User: The target is a GNAT superfamily N-acetyltransferase from Nocardioides.

Target sequence (unprefixed residues): MDAMVVRNLRPGDEQAVAALVASCSEECLRDRFFGVVADPVARLAAQVREAVWEGCATAAFGYGDVMVALAVGLPDRSGTTWDLGLLVCDEWQGVGVGTLLLHRLVSEAESAGALPVALVEAANARARRLARRLHRSRRGCSLRVEIA

Starting antibody Fv (heavy H: and light L:, each numbered sequentially): VH: QVQLQQSDAELVKPGASVKISCKASGNNFTVGKIHWAKQKPEQGLEWIGYINPNNGNTKYNEKFKGKATLTADKSSSTAYMQLNSLTSEDSAVYFCKRDKTPHWGQGTTLTVSS VL: DIQMTQSPASLSVSVGETVTITCRASENIDYNLAWYQQKQGKSPQLLVYAAAWLADGVPSRFSGSGSGTQYSLKINSLQSEDFGSYYCQHYYSYPWTFGGGTRLEIK

Predicted starting complex, target first:
């Protein structure tokens, strides 16, 4: 935690994104994508490219500049909300990195005049605890959590 | 594909007002902000401001406050820019574009007669 | 406001040559830079965003690079259709501002 670097994504981070996906369990990936996807690296890379341009993509890097978590926020079709997504590699779950990245995304969405929204499955207790933690740590937090 | 169709060229007198339209097709009007830019002949581009047609939020370049007024009609998928108190300095091509994407309108030429 | 200084203002080169256009921001824009191509009488078209990512359909002979306050657009093996004007634009903060443009003339 103490040596962790947080920054926005940029060209040149493609290999780090692929490595993050490769380091995640199948369960972690299913939670992120609400099921099994054929090419999670390609799908996440496409979301990152869109988010860097239209929204926000931000990541945490641990030892050796290894990406351990990635968060993306994308405007929805109405342009009034951002859909937030978070992937944290299994080893780094539960240590606060997800909260840190979401805090940055919520700030960016608010600055853009948009309502940040996260869709979470009811069975995903970890994600629900994360959202509650963010609300406790951020006064006036506008994050809306929708339960699937 | 998203298409942005702007209103036809305008020839107007100094002191008048004009309202330029930007109509979205293909269900893209509700995605993000609509930006406006000015380009004088053989010169660079200037950002005027944006409107988000879904919530009415606007932001203006300080140089254009009082000159330009941005509105939108969500039901017709159309954004508008009104330019007031026209002078020859307002003669230019005006573009609309959807947020940071590659989709620009074709441009509307405004000529303010001297 | 962030000022964008673009150079050169114009350039005459032959088909097959390689050119570099530069853009300097008055303060750090952290990769929030786009490059546009504009043909005479047409609207601008996006070539590069995020300083280095090519927009869909843009030939690989175009490449962008840079960081901080200094950015470049490189065109390898120029083709006749590359003739036109080029603009950089930052989108780090409002107001958005554009470089003054580079007119690329091909013989």
């Amino acid at each position: 935690m103490d040596a962790m670097v947080v920054r926005n994504l940029r060209p040149g981070d493609e290999q780090a994104v692929a490595a993050l996906v490769a380091s995640c369990s199948e369960e972690c990936l299913r939670d992120r994508f609400f099921g099994v996807v054929a090419d999670p690296v390609a799908r996440l890379a496409a979301q990152v490219r869109e988010a860097v341009w239209e929204g926000c993509a931000t990541a945490a890097f641990g030892y050796g500049d290894v990406m351990v978590a990635l968060a993306v926020g994308l405007p929805d079709r109405s342009g009034t909300t951002w859909d937030l997504g978070l992937l944290v590699c299994d080893e780094w779950q539960g240590v606060g990195v997800g909260t840190l990245l979401l805090h940055r995304l919520v700030s960016e969405a608010e600055s853009a005049g948009a309502l940040p929204v996260a869709l979470v499955e009811a069975a995903n207790a970890r994600a629900r605890r994360l959202a509650r933690r963010l609300h406790r740590s951020r006064r006036g937090c506008s994050l809306r959590v929708e339960i699937a | 594909q998203v298409q942005l169709q702007q209103s036809d060229a305008e020839l107007v007198k100094p002191g008048a007002s004009v309202k330029i339209s930007c109509k979205a097709s293909g269900n893209n009007f509700t995605v993000g902000k609509i930006h406006w830019a000015k380009q004088k002949p053989e010169q660079g581009l200037e950002w005027i401001g944006y409107i988000n047609p879904n919530n009415g939020n606007t932001k203006y370049n300080e140089k254009f406050k009082g000159k330009a007024t941005l509105t939108a009609d969500k039901s017709s998928s159309t954004a508008y820019m009104q330019l007031n108190s026209l002078t020859s300095e307002d003669s230019a091509v005006y573009f609309c574009k959807r947020d940071k994407t590659p989709h620009w309108g074709q441009g509307t030429t405004l000529t303010v007669s001297s | 406001d962030i000022q964008m200084t673009q150079s050169p203002a114009s350039l005459s080169v032959s088909v097959g040559e390689t050119v570099t256009i530069t853009c300097r921001a008055s303060e750090n824009i952290d990769y929030n830079l786009a490059w546009y191509q504009q043909k005479q009488g047409k609207s601008p078209q996006l070539l590069v965003y995020a300083a280095a990512w090519l927009a869909d359909g843009v030939p690989s002979r175009f490449s962008g690079s840079g960081s901080g306050t200094q950015y470049s657009l490189k065109i390898n093996s120029l083709q006749s259709e590359d003739f036109g004007s080029y603009y950089c634009q930052h989108y780090y903060s409002y107001p958005w501002t554009f470089g003054g443009g580079t007119r690329l003339e091909i013989k």

All structures and binding changes here are computed, and none is confirmed by measurement.

In the first round, would H:Lys33→Val + L:Tyr49→His strengthen the binder's grip?

Expert: No, the predicted grip is far weaker, so the start remains the reference. Framework residue L:Tyr49 hydrogen-bonds to target Arg49 and rests against Trp53, while H:Lys33 grazes Ala112. The shorter histidine may fail to serve both partners, but the variant has no reliable pose, and either mutation could be responsible.

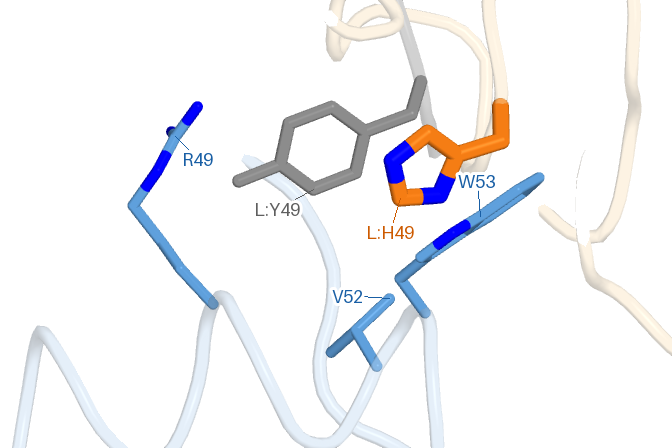
L:Tyr49→His near target Arg49, Val52 and Trp53, with the old side chain gray, the new orange and the target blue. Dashes in these pictures mark polar contacts in a single prediction; the text follows the consensus of the predictions, so the two can differ.

User: Tell me whether L:Tyr91→Asn improves affinity.

Expert: Yes, predicted affinity improves, making this the reference. Both side chains pack against target Trp53 from CDR-L3. Elsewhere, H:Lys33 and H:Asn52 gain hydrogen bonds to the backbones of Ala112 and Ser78, though L:Trp53 loses its bond to Glu14. A smaller residue may let the heavy chain settle better.

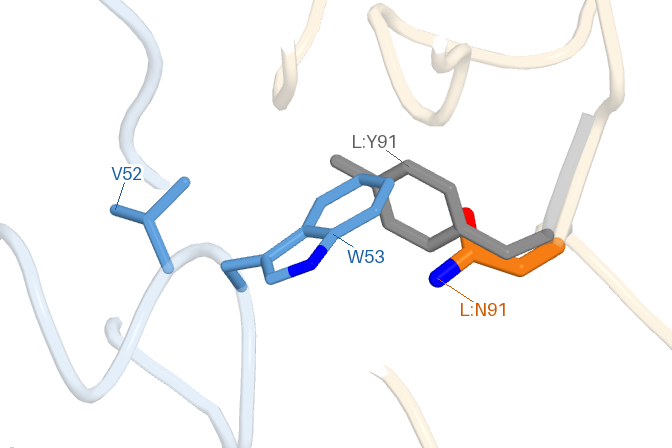
L:Tyr91→Asn beside target Val52 and Trp53.

User: Does the H:Val31→Ile + L:Asn91→Leu variant lose affinity?

Expert: No, it gains predicted affinity and becomes the reference. H:31 still only brushes target Arg77 and Ser78, and L:91 still meets Trp53. Nonpolar leucine plausibly suits the indole ring better than an amide does, but the two mutations' contributions cannot be separated.

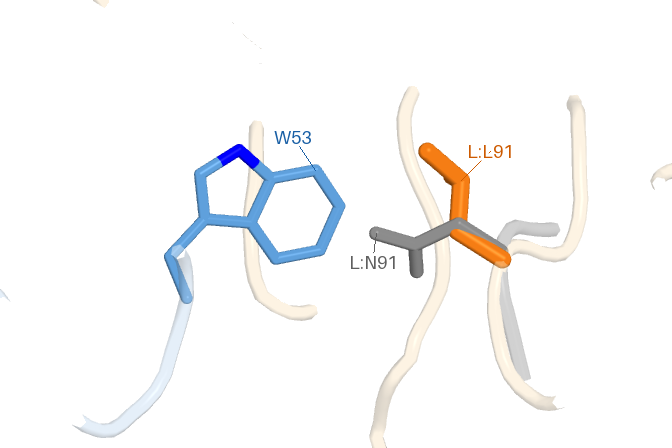
L:Asn91→Leu beside target Trp53.

User: Would H:Ile34→Met + L:Asn32→Glu strengthen the grip?

Expert: No, the modelled grip weakens, and the reference stands. Neither residue at H:34 keeps contact with the target. L:Asn32 skims target Trp53, and glutamate skims Val52 too. A charge beside these nonpolar groups may be costly, or methionine may disturb the heavy domain.

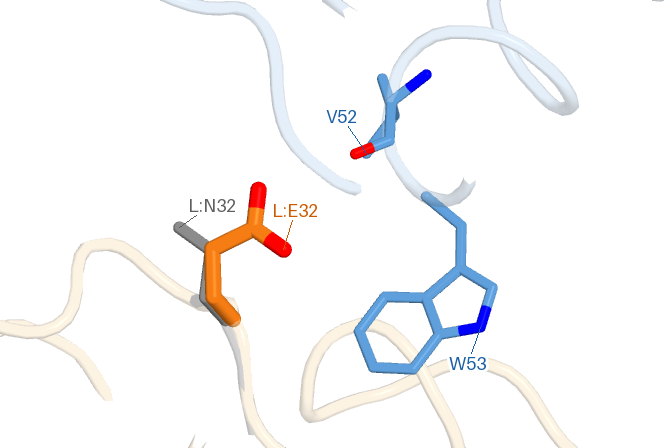
L:Asn32→Glu near target Val52 and Trp53.

User: Does H:Lys33→Tyr + L:Leu91→His improve affinity?

Expert: No, predicted affinity drops sharply. Tyrosine trades lysine's backbone bond at target Ala112 for one at Ser111, and histidine hardly reaches Trp53, where leucine packed. The binder shifts, pulling H:Thr30 and H:Asn52 off Ser78. New contacts with Gly79 and Gly113 apparently do not compensate.

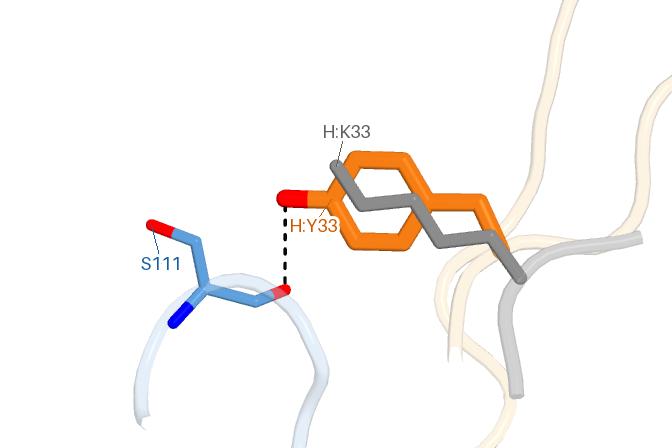
H:Lys33→Tyr near target Ser111, with the old binder laid onto the new pose.

User: Does the H:Gly32→Asp + L:Ala50→Trp variant lose affinity?

Expert: Yes, a loss is predicted. In CDR-L2, alanine touches only target Pro11, whereas tryptophan also covers Leu9, Arg10, Val52 and Trp53. Aspartate presses against Ser78, which glycine scarcely reached. However, L:Trp53 leaves Pro11 and H:Asn57 loses its backbone bond to Gly113, so the added bulk may displace useful contacts.

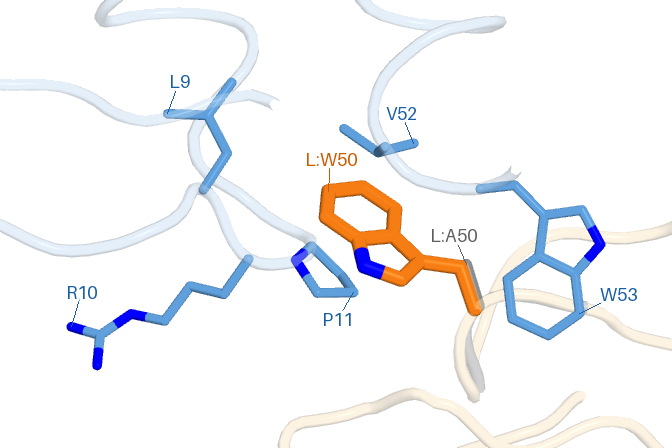
L:Ala50→Trp among target Leu9, Arg10, Pro11, Val52 and Trp53.

User: Would L:Leu33→Met + L:Ala50→Met tighten the grip?

Expert: No, the computed grip weakens. L:Met50 adds target Val52 and Trp53 to alanine's Pro11 contact, while L:33 stays marginal to Trp53. The contacts do not explain the decline.

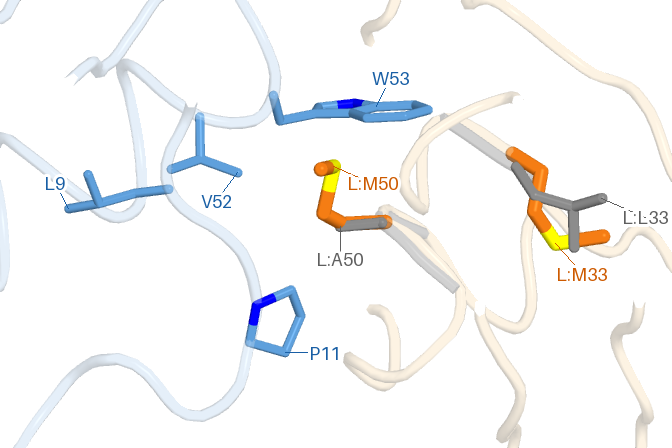
L:Ala50→Met and L:Leu33→Met near target Leu9, Pro11, Val52 and Trp53.

User: Tell me whether H:Gly32→Glu + H:Lys100→Ile improves affinity.

Expert: No, predicted affinity falls steeply, and no dependable pose emerges. In the reference, H:Lys100 of CDR-H3 lies against target Trp53 and hydrogen-bonds to it through both side chain and backbone. Isoleucine cannot supply the side-chain bond, and glutamate may also crowd Arg77 and Ser78, which glycine just brushes.

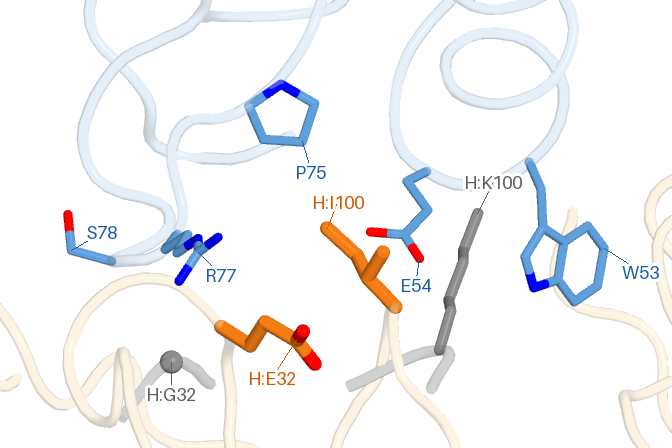
H:Lys100→Ile and H:Gly32→Glu laid onto the earlier pose, near target Trp53, Glu54, Pro75, Arg77 and Ser78.

User: Does the L:Asn32→Val variant lose affinity?

Expert: No, predicted affinity is preserved, and the reference stays. Valine turns a glancing contact with target Trp53 into nonpolar packing, without evident benefit.

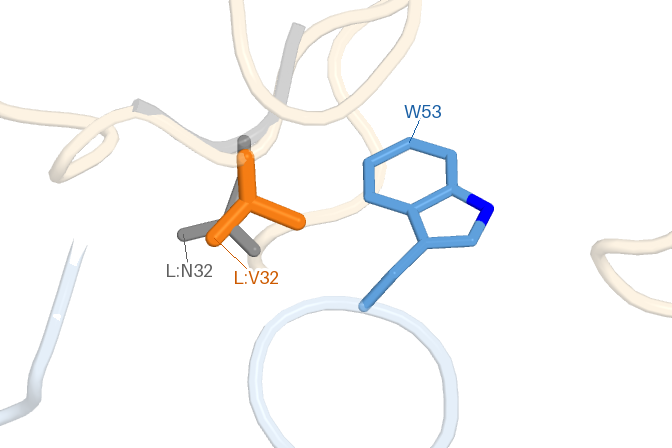
L:Asn32→Val beside target Trp53.

User: Would H:Lys100→Leu strengthen the grip?

Expert: No, the predicted grip is much weaker, with no trustworthy pose. This mutation comes alone, so it isolates the lysine's importance. Leucine offers nonpolar surface but lacks the reach and the amino group, suggesting that the bond to target Trp53's backbone matters.

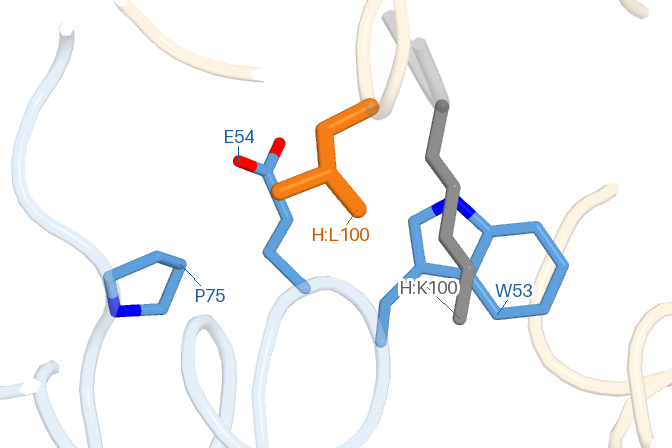
H:Lys100→Leu laid onto the earlier pose, near target Trp53, Glu54 and Pro75.

User: Does H:Asn52→Val + L:Leu91→Ile improve affinity?

Expert: No, computed affinity drops greatly. Isoleucine still packs against target Trp53, but valine cannot make asparagine's bond to the Ser78 backbone and only skims Ser111, Ala112 and Gly113. The binder shifts, costing H:Thr30 its packing and H:Lys33 its bond. Losing the CDR-H2 amide is the likelier cause, though it is not tested alone.

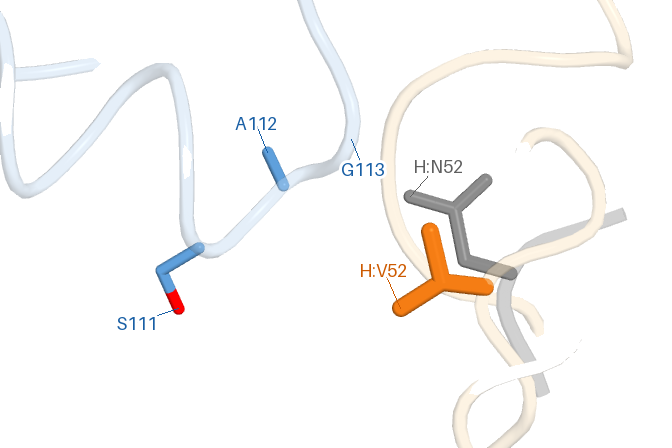
H:Asn52→Val near target Ser111, Ala112 and Gly113, with the old binder laid onto the new pose.

User: Does the L:Ala50→Phe variant lose affinity?

Expert: No, modelled affinity holds about level. The ring keeps target Pro11 and adds Arg10, Val52 and Trp53, while L:Trp53 loses Pro11, perhaps cancelling the gain. Bulk alone is therefore tolerable here, and the earlier declines with tryptophan and methionine may owe something to their companion mutations.

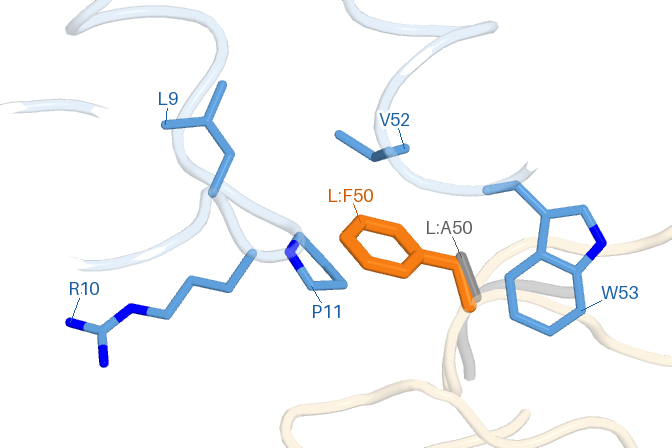
L:Ala50→Phe among target Leu9, Arg10, Pro11, Val52 and Trp53.

User: Would L:Leu91→Val strengthen the grip?

Expert: No, predicted binding stays roughly where it was, so leucine is kept. Valine also packs against target Trp53, and L:Trp53 regains its bond to Glu14. Either aliphatic side chain seems adequate.

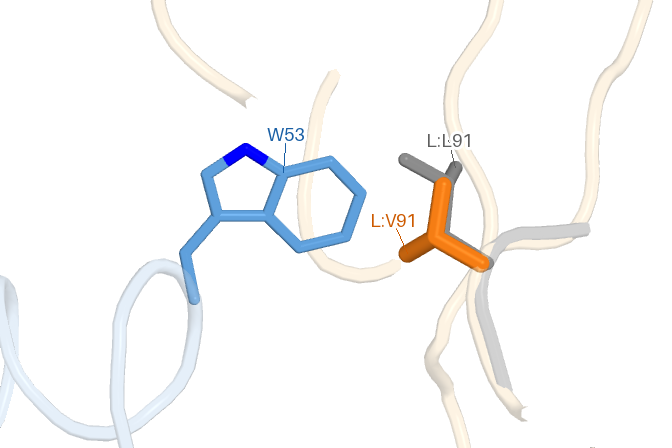
L:Leu91→Val beside target Trp53.

User: Tell me whether H:Asn52→Gln + H:Asn54→Gln improves affinity.

Expert: No, predicted affinity is far lower. Both asparagines bond to the backbone of target Ser78, and neither glutamine does. H:Gln52 grazes Ser78 and Gly79, H:Gln54 lies against Thr80, and H:Lys33 loses its Ala112 bond. The amides are unchanged, so the extra methylene probably misplaces them.

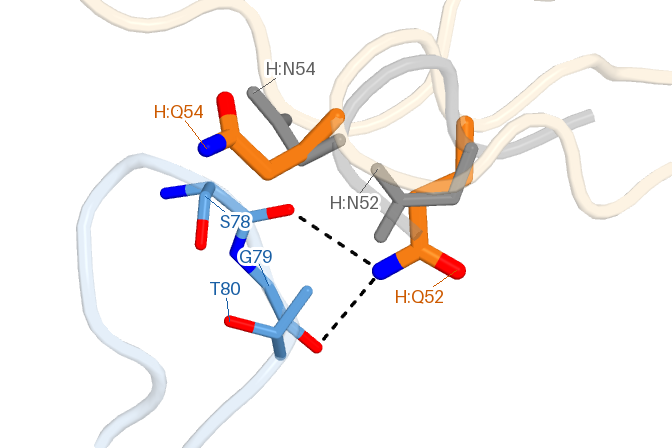
H:Asn54→Gln and H:Asn52→Gln near target Ser78, Gly79 and Thr80.

User: Does the L:Leu33→Ile variant lose affinity?

Expert: No, predicted affinity is essentially preserved, and the reference stands. Both isomers are nonpolar and have only fleeting contact with target Trp53.

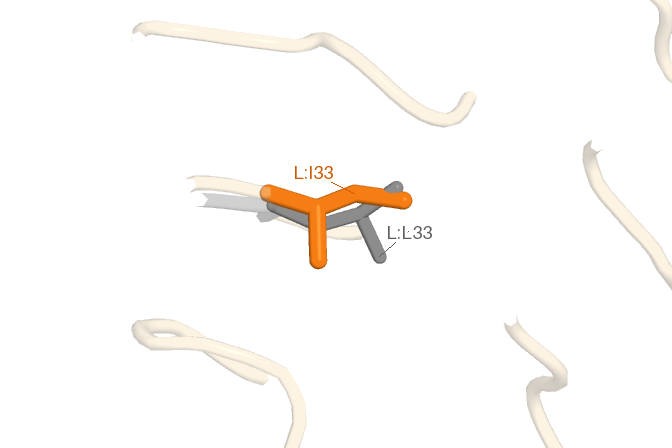
L:Leu33→Ile, with no target residue close enough to be drawn.

User: Which design is best overall, and what does this target want?

Expert: The best comes from the third round and carries H:Val31→Ile + L:Tyr91→Leu relative to the start. It is predicted to bind far better, with a confidently modelled interface.

Its sequence is: VH: QVQLQQSDAELVKPGASVKISCKASGNNFTIGKIHWAKQKPEQGLEWIGYINPNNGNTKYNEKFKGKATLTADKSSSTAYMQLNSLTSEDSAVYFCKRDKTPHWGQGTTLTVSS VL: DIQMTQSPASLSVSVGETVTITCRASENIDYNLAWYQQKQGKSPQLLVYAAAWLADGVPSRFSGSGSGTQYSLKINSLQSEDFGSYYCQHLYSYPWTFGGGTRLEIK

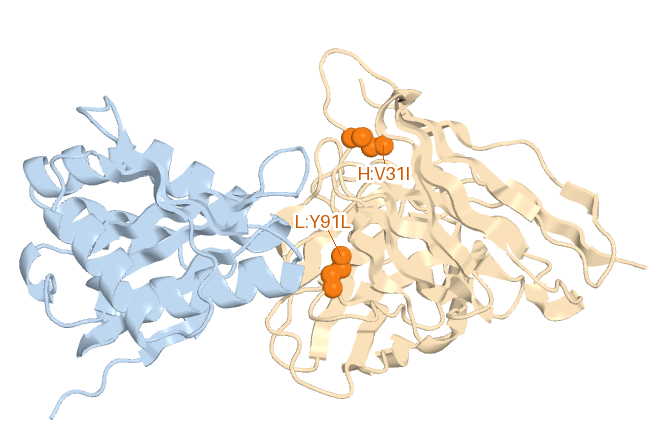
The final complex, with the target pale blue, the binder pale orange and side chains that differ from the start as orange spheres.

The predictions favor surrounding the target's helical Trp53 with lysine at H:100, a compact aliphatic residue such as leucine or valine at L:91, and tyrosine at L:49, which also bonds to Arg49. Nearby, L:Ala50, L:Ala52 and L:Trp53 cover target Pro11, and L:Tyr31 engages Arg10.

On the target's loops, they favor precisely placed hydrogen-bond donors: asparagines at H:52 and H:54 for the Ser78 backbone, lysine at H:33 for Ala112, and asparagine at H:57 for Gly113.

They most clearly disfavor swapping H:Lys100 for a nonpolar residue or lengthening both Ser78-binding asparagines. Replacing H:Lys33 or L:Tyr49, or placing acids at H:32 or L:32, also looks unfavorable, though only in paired mutations. Extra packing at L:32 or L:50 brings no predicted gain, so preserving the backbone hydrogen bonds appears more valuable than covering more surface.